# A nanobody against a Halomonas integrase domain

## The starting design and how it sits

The starting design is a 116-residue nanobody (VHH) modelled against an integrase arm-type DNA-binding domain-containing protein from Halomonas. The target sequence shown may be a single domain of that protein.

Target: MSANNERRPLNQFNVRRLIDTEGWSEVWDTEVSGFHVRKTSKSASYRLSYRHPITHKRHTLTLGRADQIAFRDAKEAAAQTVSMLARQALSQQVEAVYNQCSATNQSS

Starting nanobody: QVQLVESGGGLVQPRGSLRLSCAASGFTFSDYSMSWYRQAPGKEREMVSTIDDDGRDTNYSDSVKGRFTISRDNAKNTVYLHMNSLKPEDTAVYYCNAPILPLGPWGQGTQVTVSS

Predicted complex (target, then binder):
């Protein structure tokens, strides 16, 4: 069960403080949309929640443990993933329009 | 060193099926979400499917949803892509990777060719 919808600019120091806090919690970054730290009783992990650009379903990627990967690397990976999904959605929209035009022209 | 070795590709007839495998090493596989990507000639690499670290949250691009199934076996450090109802537009080189591995090399991929 998530404790709350806390949001703040994440950095290595407030993530360390979260790791040292007892209980379950999630803290969401204000800079990279969907990037957050999830703390359980055993560990903390960096995660990226995003909405699929076409189906609109919400999904979550686990980027790794906060005690095993640097905050900077996790945040960069989150940002790169968001960027790639955005480019993929745009490319798919352009291709769909092109295929509709091509299918019309290719009818027997 | 991080290594990702894709296999299981081949030439298949339309509406056929294939199972792709990706053997991973050099990192703690069970701590990461894994994804399958594909790249067709002249296109950018696209994310096809993702699976979270414990296998409970899966996601699919619209073009493959309902036809492809991602799964993983954390004991074997392996992620799978079961592909059914294959179409010529699924022709591509397929790759696996983890979204966090910014230094991780892409594997060689495995070619899937669906004859028209």
């Amino acid at each position: 069960m998530s404790a709350n919808n806390e949001r703040r600019p994440l950095n290595q120091f407030n993530v360390r403080r979260l790791i040292d806090t007892e209980g379950w919690s999630e803290v969401w970054d204000t800079e990279v949309s969907g990037f957050h730290v999830r703390k359980t009783s055993k560990s903390a992990s960096y995660r990226l929640s995003y909405r699929h650009p076409i189906t609109h379903k919400r999904h979550t990627l686990t980027l790794g443990r906060a005690d095993q990967i640097a905050f900077r690397d996790a945040k960069e990976a989150a940002a790169q993933t968001v960027s790639m999904l955005a480019r993929q959605a745009l490319s798919q929209q352009v291709e769909a329009v092109y295929n509709q035009c091509s299918a019309t022209n290719q009818s027997s | 060193q991080v290594q990702l070795v894709e296999s299981g590709g081949g030439l298949v007839q339309p509406r056929g099926s294939l199972r792709l495998s990706c053997a991973a090493s050099g990192f703690t596989f069970s701590d990461y979400s894994m994804s399958w990507y594909r790249q067709a000639p002249g296109k950018e690499r696209e994310m096809v499917s993702t699976i979270d670290d414990d296998g409970r949250d899966t996601n699919y691009s619209d073009s493959v949803k309902g036809r492809f199934t991602i799964s993983r076996d954390n004991a074997k450090n392996t992620v799978y892509l079961h592909m059914n109802s294959l179409k010529p537009e699924d022709t591509a080189v397929y790759y696996c990777n983890a979204p966090i591995l910014p230094l991780g090399p892409w594997g060689q991929g495995t070619q899937v060719t669906v004859s028209s």

Residues are numbered sequentially along each chain, not by an antibody scheme. All structures here, and all judgments of whether a change strengthens, weakens or preserves binding, come from computation rather than measurement.

The nanobody lies along a target strand running from His59 to Arg65. CDR2 meets the His59 end, while CDR1 hydrogen-bonds to target Thr62 and reaches Arg65. CDR3 touches target Leu61 and Leu63, along with Ala77 on a helix. From the framework, Met47 contacts the helical target residues Leu85 and Gln88.

Each mutant is built from, and compared with, the current lead, meaning the best design up to that point.

## The loops along the target strand

The first mutant changes Ser33 to Gly in CDR1 and Ile100 to Thr in CDR3. Ser33 packs on target Leu61 and bonds to the Thr62 backbone through both its side chain and its main chain. Ile100 rests against target Leu63 and Ala77. The variant's affinity probably rises above that of the starting design, and it becomes the current lead.

Gly33 keeps the main-chain bond. Thr100 keeps the old packing, reaches target Ile69 and hydrogen-bonds to the Leu63 backbone. Binder Asp52 now packs on target Leu61 and bonds to Thr62, perhaps using room vacated by the serine. Neither substitution can be credited separately.

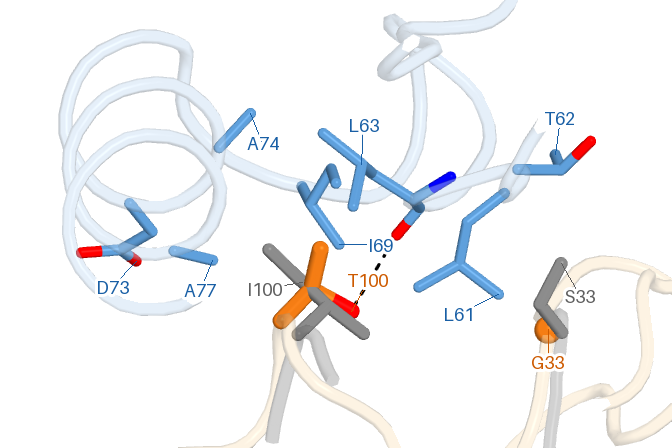
Ser33 to Gly and Ile100 to Thr near target Leu61, Thr62, Leu63 and Ala77, with old side chains gray, new ones orange and target residues blue. In every panel, a dashed line is a polar contact in that particular model; the description keeps to bonds found in a majority of the models.

Next, Thr28 goes to Ser and Asp52 to Ser. Thr28 only grazes target Gln68, whereas Asp52 has the Leu61 and Thr62 contacts just described. Computationally, this mutant binds far less favorably than the current lead and has no reliable pose. Serine may be too short to replace the aspartate's hydrogen bonds, although position 28 could also contribute.

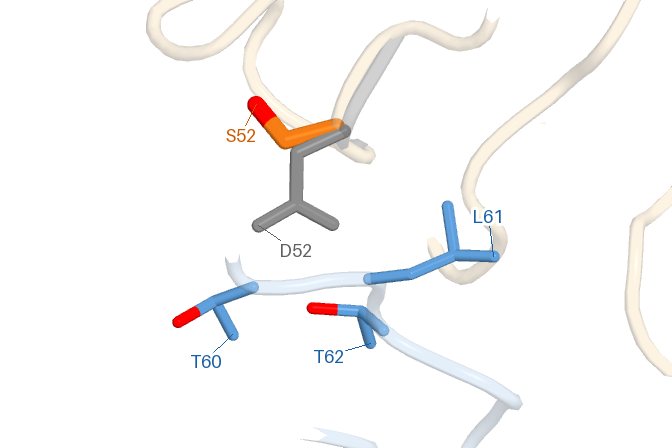
Asp52 to Ser, overlaid on the earlier pose, beside target Thr60, Leu61 and Thr62.

In CDR2, Asp57 changes to Ala and Thr58 to Ile. Asp57 packs on target His59 and hydrogen-bonds to it and to the Thr60 backbone, while Thr58 only brushes His59. The prediction is much looser binding, with no dependable placement on the target. Alanine has no side-chain hydrogen-bonding group, which makes position 57 the likelier cause.

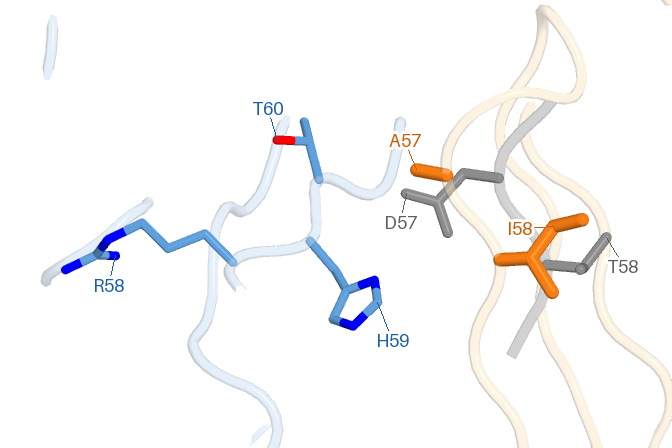
Asp57 to Ala and Thr58 to Ile beside target Arg58, His59 and Thr60.

Another mutant takes Asp31 to Thr and Asn59 to Leu. Asp31 lies against target Arg65, and Asn59 hydrogen-bonds to target Tyr50 and His59. Its affinity probably sinks far below the current lead's, and the complex cannot be modelled with confidence. A nonpolar leucine may fit poorly among these polar rings, or the negative charge beside Arg65 may be missed.

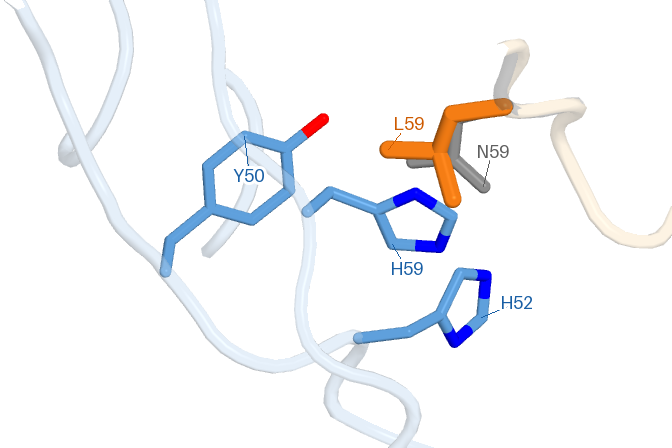
Asn59 to Leu, overlaid on the earlier pose, near target Tyr50, His52 and His59.

Asp52 to Gln and Asp57 to Val together alter the aspartates that bond to target Thr62 and to target His59 and Thr60, respectively. In the calculation, this binder compares very poorly with the current lead and finds no clear pose. Glutamine can still hydrogen-bond but valine's side chain cannot, so suspicion again falls on position 57.

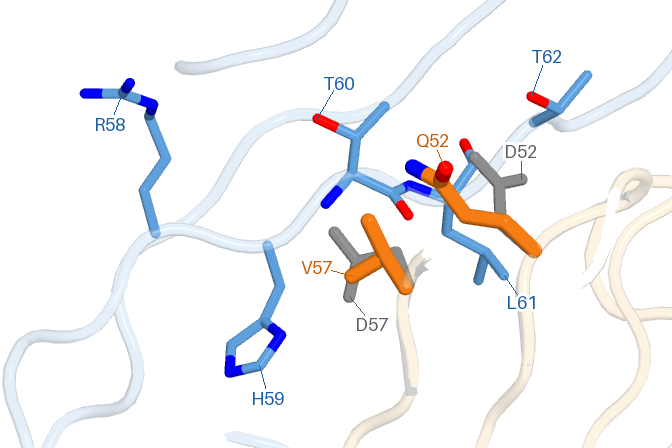
Asp52 to Gln and Asp57 to Val, overlaid on the earlier pose, along target Arg58 to Thr62.

In CDR3, Pro99 becomes Asn and Thr100 returns to Ile. Pro99 sits on target Leu61, and Thr100 bonds to the Leu63 backbone. This mutant is expected to hold the target much more loosely, and its placement is uncertain. Since the starting design accommodates Ile100, the proline is the likelier loss: its ring both stiffens the loop and offers a nonpolar surface to the leucine.

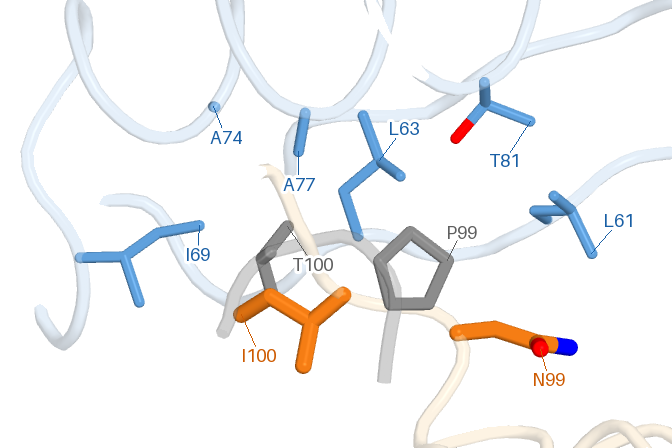
Pro99 to Asn and Thr100 to Ile near target Leu61, Leu63 and Ala77.

Gly33 to Thr is paired with Asp53 to Ser. Both original residues meet target Thr62, the glycine through its main-chain bond and the aspartate by packing. The variant's affinity probably falls well below the current lead's, and no trustworthy pose emerges. Threonine branches right beside the backbone and may crowd the strand, but the pair does not isolate that effect.

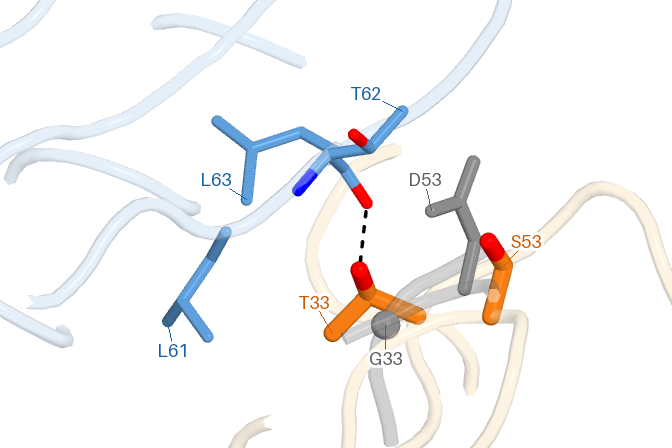
Gly33 to Thr and Asp53 to Ser beside target Leu61, Thr62 and Leu63.

The next mutant changes Tyr32 to Val and Asp52 to Gln. Tyr32 covers target Leu63, Gly64 and Ile69, and Asp52 engages Leu61 and Thr62. Computationally, it binds less favorably than the current lead.

Val32 only skims the strand, and binder Asp53 loses its packing on target Thr62. Gln52 still bonds to Thr62 and also reaches the Thr60 backbone. Losing the broad aromatic ring is therefore the more plausible cost. That Gln52 can be placed here also strengthens the case against Val57 in the earlier pair.

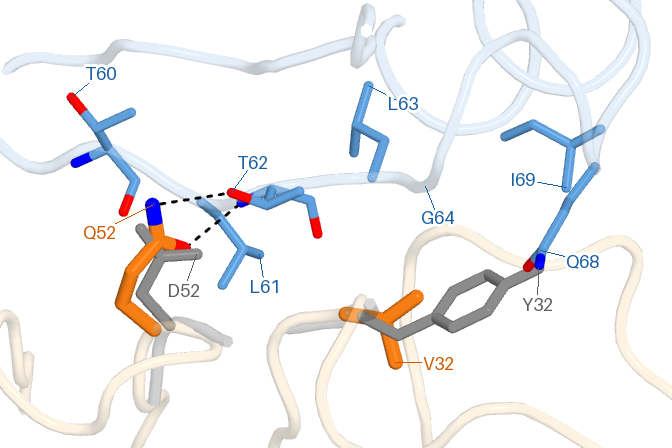
Tyr32 to Val and Asp52 to Gln along target Thr60 to Gly64 and near Ile69.

## CDR3 and the CDR1 contact with the strand

Further along CDR3, Pro102 goes to Phe and Leu103 to Ser. Neither original residue has a steady contact with the target. The prediction is tighter binding, and this mutant becomes the current lead.

Phe102 packs on Gln80 and Met84 of the target helix, and binder Thr50 packs on target Leu61. Ser103 has no steady contact. An aromatic ring suits methionine's flexible, nonpolar side chain and plausibly explains the gain, though the serine may help too.

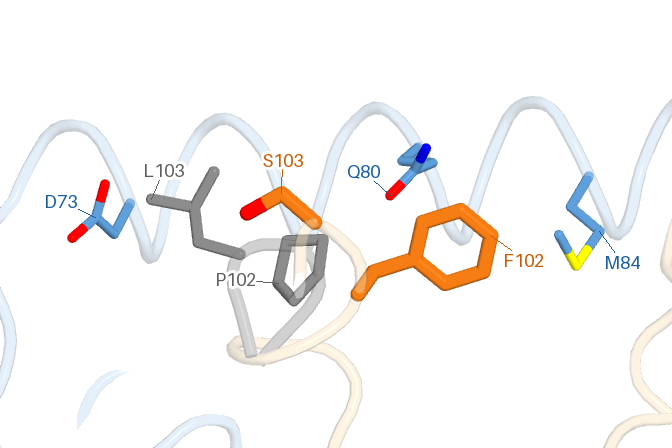
Pro102 to Phe and Leu103 to Ser near target Gln80 and Met84.

Gly33 to Val, on its own, alters the residue whose main chain pairs with target Thr62. The variant's affinity probably drops far below the current lead's, with no convincing pose. Valine branches just as threonine does, which suggests that such a side chain cannot fit where the two backbones approach.

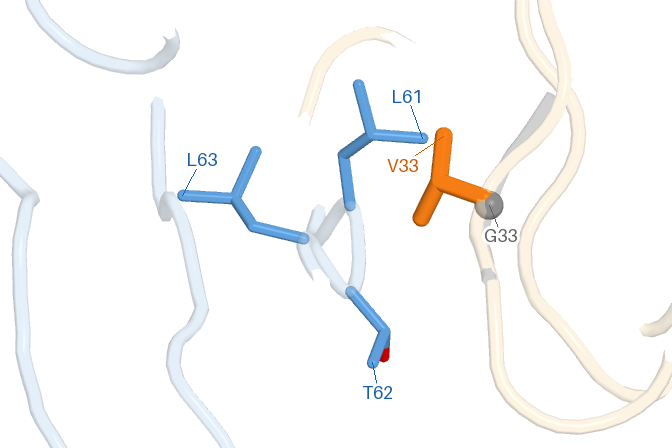
Gly33 to Val, overlaid on the earlier pose, beside target Leu61, Thr62 and Leu63.

Leu101 to Trp changes a CDR3 residue with no steady target contact. Computationally, the binder carrying Trp101 compares favorably with the current lead and replaces it.

The tryptophan has no steady contact either. Binder Ser103 gains a hydrogen bond to target Gln80, while Thr100 loses its packing on target Ala77. The loop may settle differently, but the contacts do not clearly explain the gain.

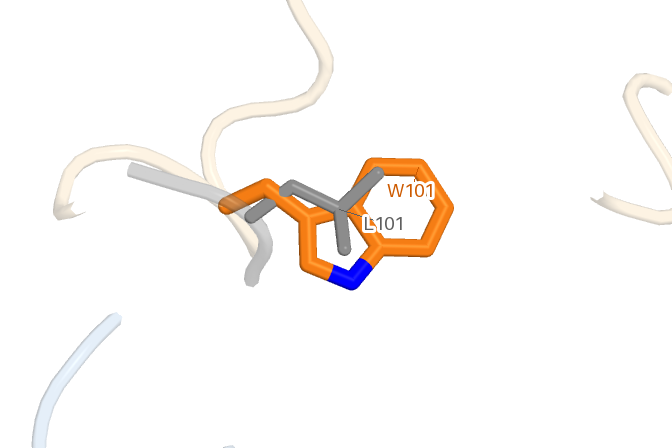
Leu101 to Trp, with no target residue close enough to be drawn.

In CDR1, Ser30 goes to Asp and Gly33 back to Ser. Ser30 makes no lasting contact, and Gly33 bonds to the target Thr62 backbone. This mutant is predicted to bind about as well as the current lead, which stays in place.

Asp30 makes no lasting contact either. Ser33 regains its packing on target Leu61 and its side-chain bond to the Thr62 backbone, while binder Asp52 loses those same contacts and binder Thr50 loses a bond to target Tyr50. Positions 33 and 52 seem to compete for one site, so a small, unbranched serine is roughly an even trade.

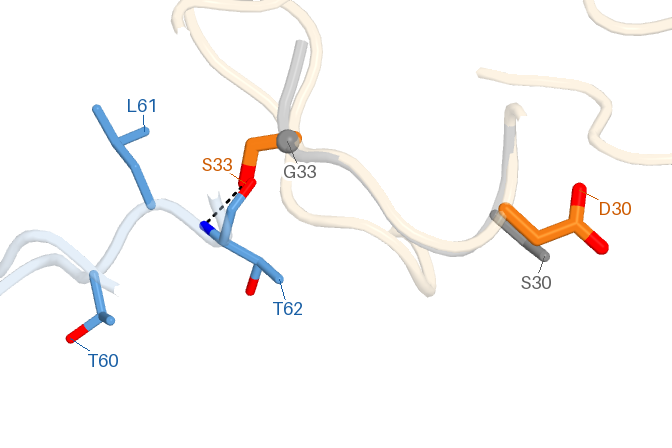
Ser30 to Asp and Gly33 to Ser, with target Thr60, Leu61 and Thr62.

## CDR2 and the neighbouring loops

Thr50 to Leu comes with Thr100 to Trp. Binder Thr50 bonds to target Tyr50 and packs on Leu61, while Thr100 packs on target Leu63 and bonds to its backbone. The variant's affinity probably sinks far below the current lead's, and its pose is unresolved. Both substitutions replace a small hydroxyl-bearing residue with a larger one, so crowding at either site is plausible.

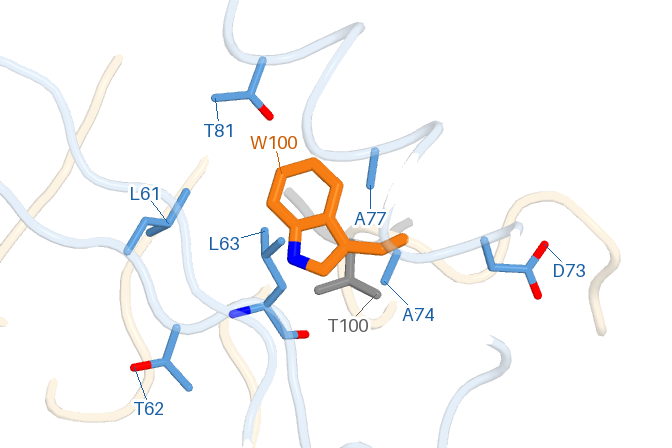
Thr100 to Trp among target Leu61, Leu63, Ala74 and Ala77.

Asp53 to Pro alters a CDR2 residue that packs on target Thr62. Computationally, this binder fares far worse than the current lead and cannot be placed reliably. Proline restricts the backbone and removes its amide hydrogen, so it may distort the loop carrying Asp52 and Asp57.

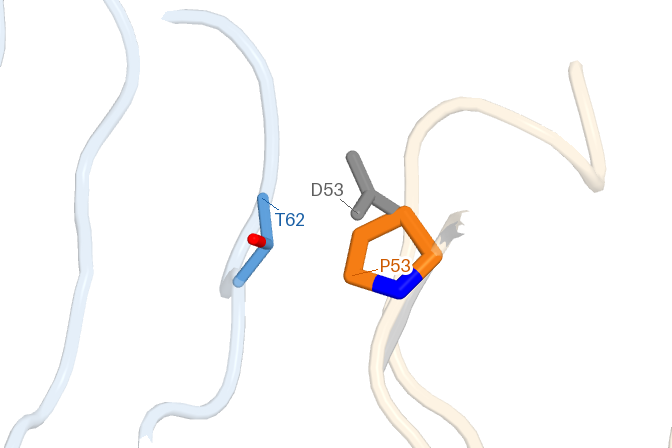
Asp53 to Pro, overlaid on the earlier pose, beside target Thr62.

Thr100 to Ile, now alone, removes the hydroxyl that bonds to the target Leu63 backbone. Predicted binding is much the same, and the current lead is kept. Ile100 packs instead on target Ile69, Asp73 and Ala74, apparently making up for the lost bond. This tolerance points further toward Asn99 as the problem in the earlier CDR3 pair.

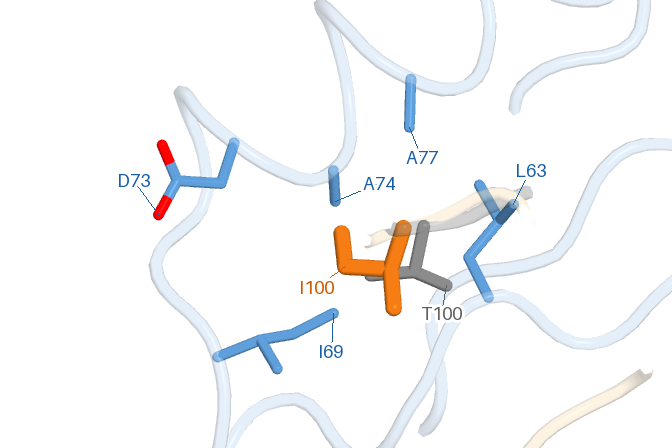
Thr100 to Ile near target Leu63, Ile69, Asp73 and Ala74.

Ser30 to Asp is then combined with Asp53 to Pro, changing a residue with no steady contact and one that rests on target Thr62. Affinity probably falls far below the current lead's, with no credible pose. The proline does the same alone, so it is enough to account for the result.

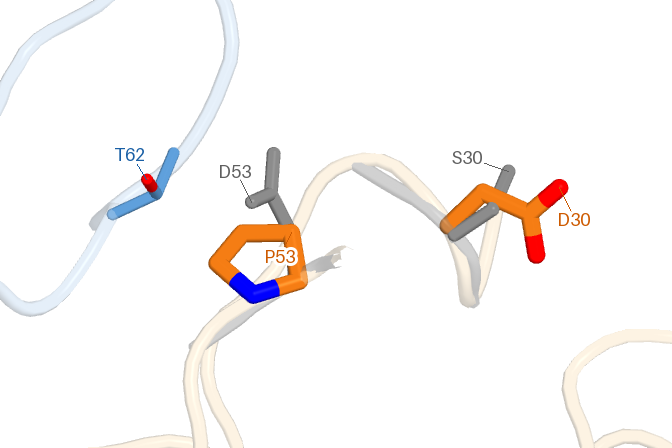
Ser30 to Asp and Asp53 to Pro, overlaid on the earlier pose, with target Thr62.

The next mutant takes Asp52 to Trp and Phe102 to Val. Asp52 engages Leu61 and Thr62 on the target strand, and Phe102 covers Gln80 and Met84 on the helix. In the calculation, it binds far less favorably than the current lead and lacks a dependable pose. Tryptophan may be too bulky for the strand site, and valine too short to reach the helix.

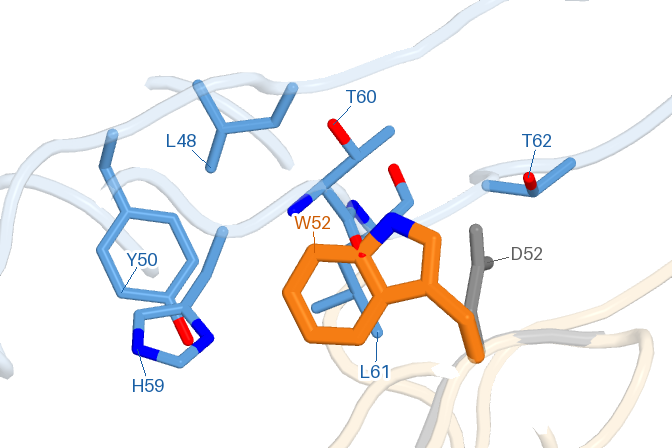
Asp52 to Trp, overlaid on the earlier pose, near target Tyr50 and His59 to Thr62.

Tyr32 to Ser and Pro99 to Gly change the ring over target Leu63, Gly64 and Ile69 and the ring on target Leu61. The prediction is much looser binding than the current lead's. Both new residues make only glancing contacts, and binder Ser103 loses its bond to target Gln80. Less nonpolar packing and a more flexible CDR3 are likely reasons.

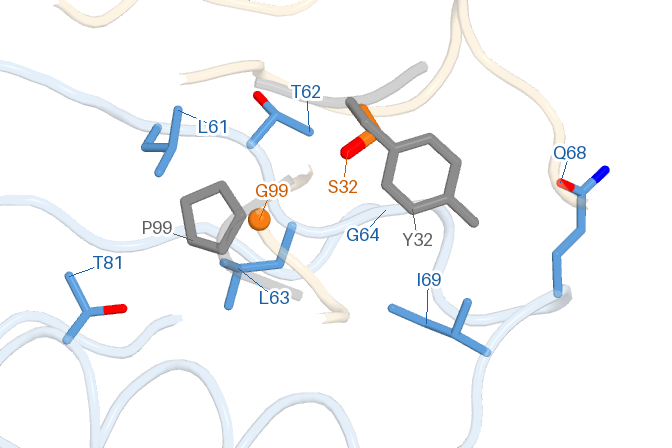
Tyr32 to Ser and Pro99 to Gly near target Leu61, Leu63, Gly64 and Ile69.

Asp53 to Thr is paired with Asn59 to Thr. Asp53 packs on target Thr62, and Asn59 bonds to target Tyr50 and His59. The variant's affinity probably stays level with that of the current lead, which is retained.

Thr53 still packs on target Thr62 and Thr59 on target His59, while binder Trp101 now touches target Ile69. The asparagine's hydrogen bonds disappear, as do those from binder Thr50 to target Tyr50 and binder Thr58 to target His59. These bonds therefore seem dispensable here, and their loss alone is unlikely to explain the earlier mutant containing Leu59.

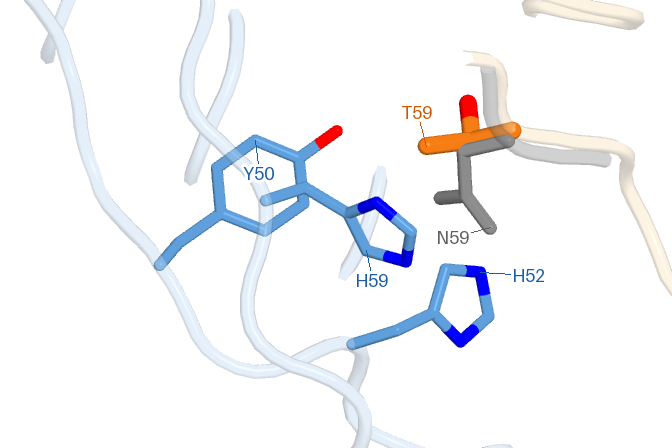
Asn59 to Thr near target Tyr50, His52 and His59.

## The whole interface

The best design carries Ser33 to Gly, Ile100 to Thr, Leu101 to Trp, Pro102 to Phe and Leu103 to Ser. It is predicted to bind far better than the starting design, and its interface is modelled with confidence.

Final nanobody: QVQLVESGGGLVQPRGSLRLSCAASGFTFSDYGMSWYRQAPGKEREMVSTIDDDGRDTNYSDSVKGRFTISRDNAKNTVYLHMNSLKPEDTAVYYCNAPTWFSGPWGQGTQVTVSS

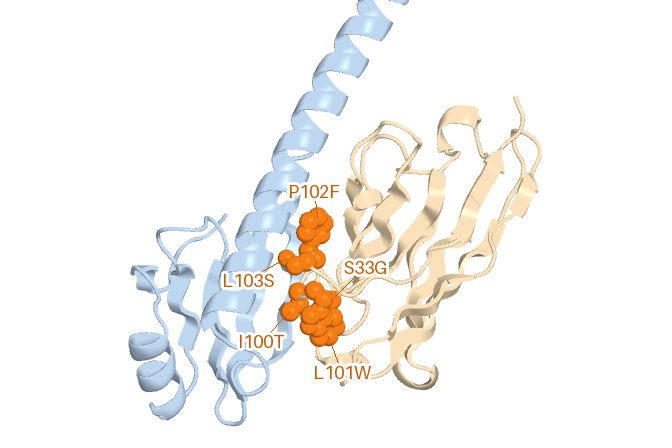
The whole final complex, with the target pale blue, the binder pale orange and side chains that differ from the start as orange spheres.

The predictions favor a binder that follows the target strand closely with hydrogen bonds. At target Thr62, this means Gly or Ser at binder position 33 and a polar residue long enough to reach from position 52, preferably Asp. Beside target His59 and Thr60 they favor Asp57, although it was only ever changed in pairs. Binder positions 53 and 59 appear to accept Thr as well as their original Asp and Asn.

Around those bonds, the predictions favor packing: binder Tyr32 over target Leu63, Gly64 and Ile69, Pro99 on target Leu61, and a mid-sized Thr or Ile at position 100. On the helix they favor Phe102 against target Gln80 and Met84, with Ser103 bonding to Gln80 and Trp101 helping for reasons that remain unclear. Framework contacts, including binder Met47 on target Leu85 and a salt bridge from binder Glu44 to target Arg87, are present but untested.

The clearest things to avoid are Val at binder position 33 and Pro at 53. On the weaker evidence of paired substitutions, the predictions also disfavor small residues at 32, nonpolar ones at 57, loss of Pro99, and tryptophan's bulk at 52 or 100.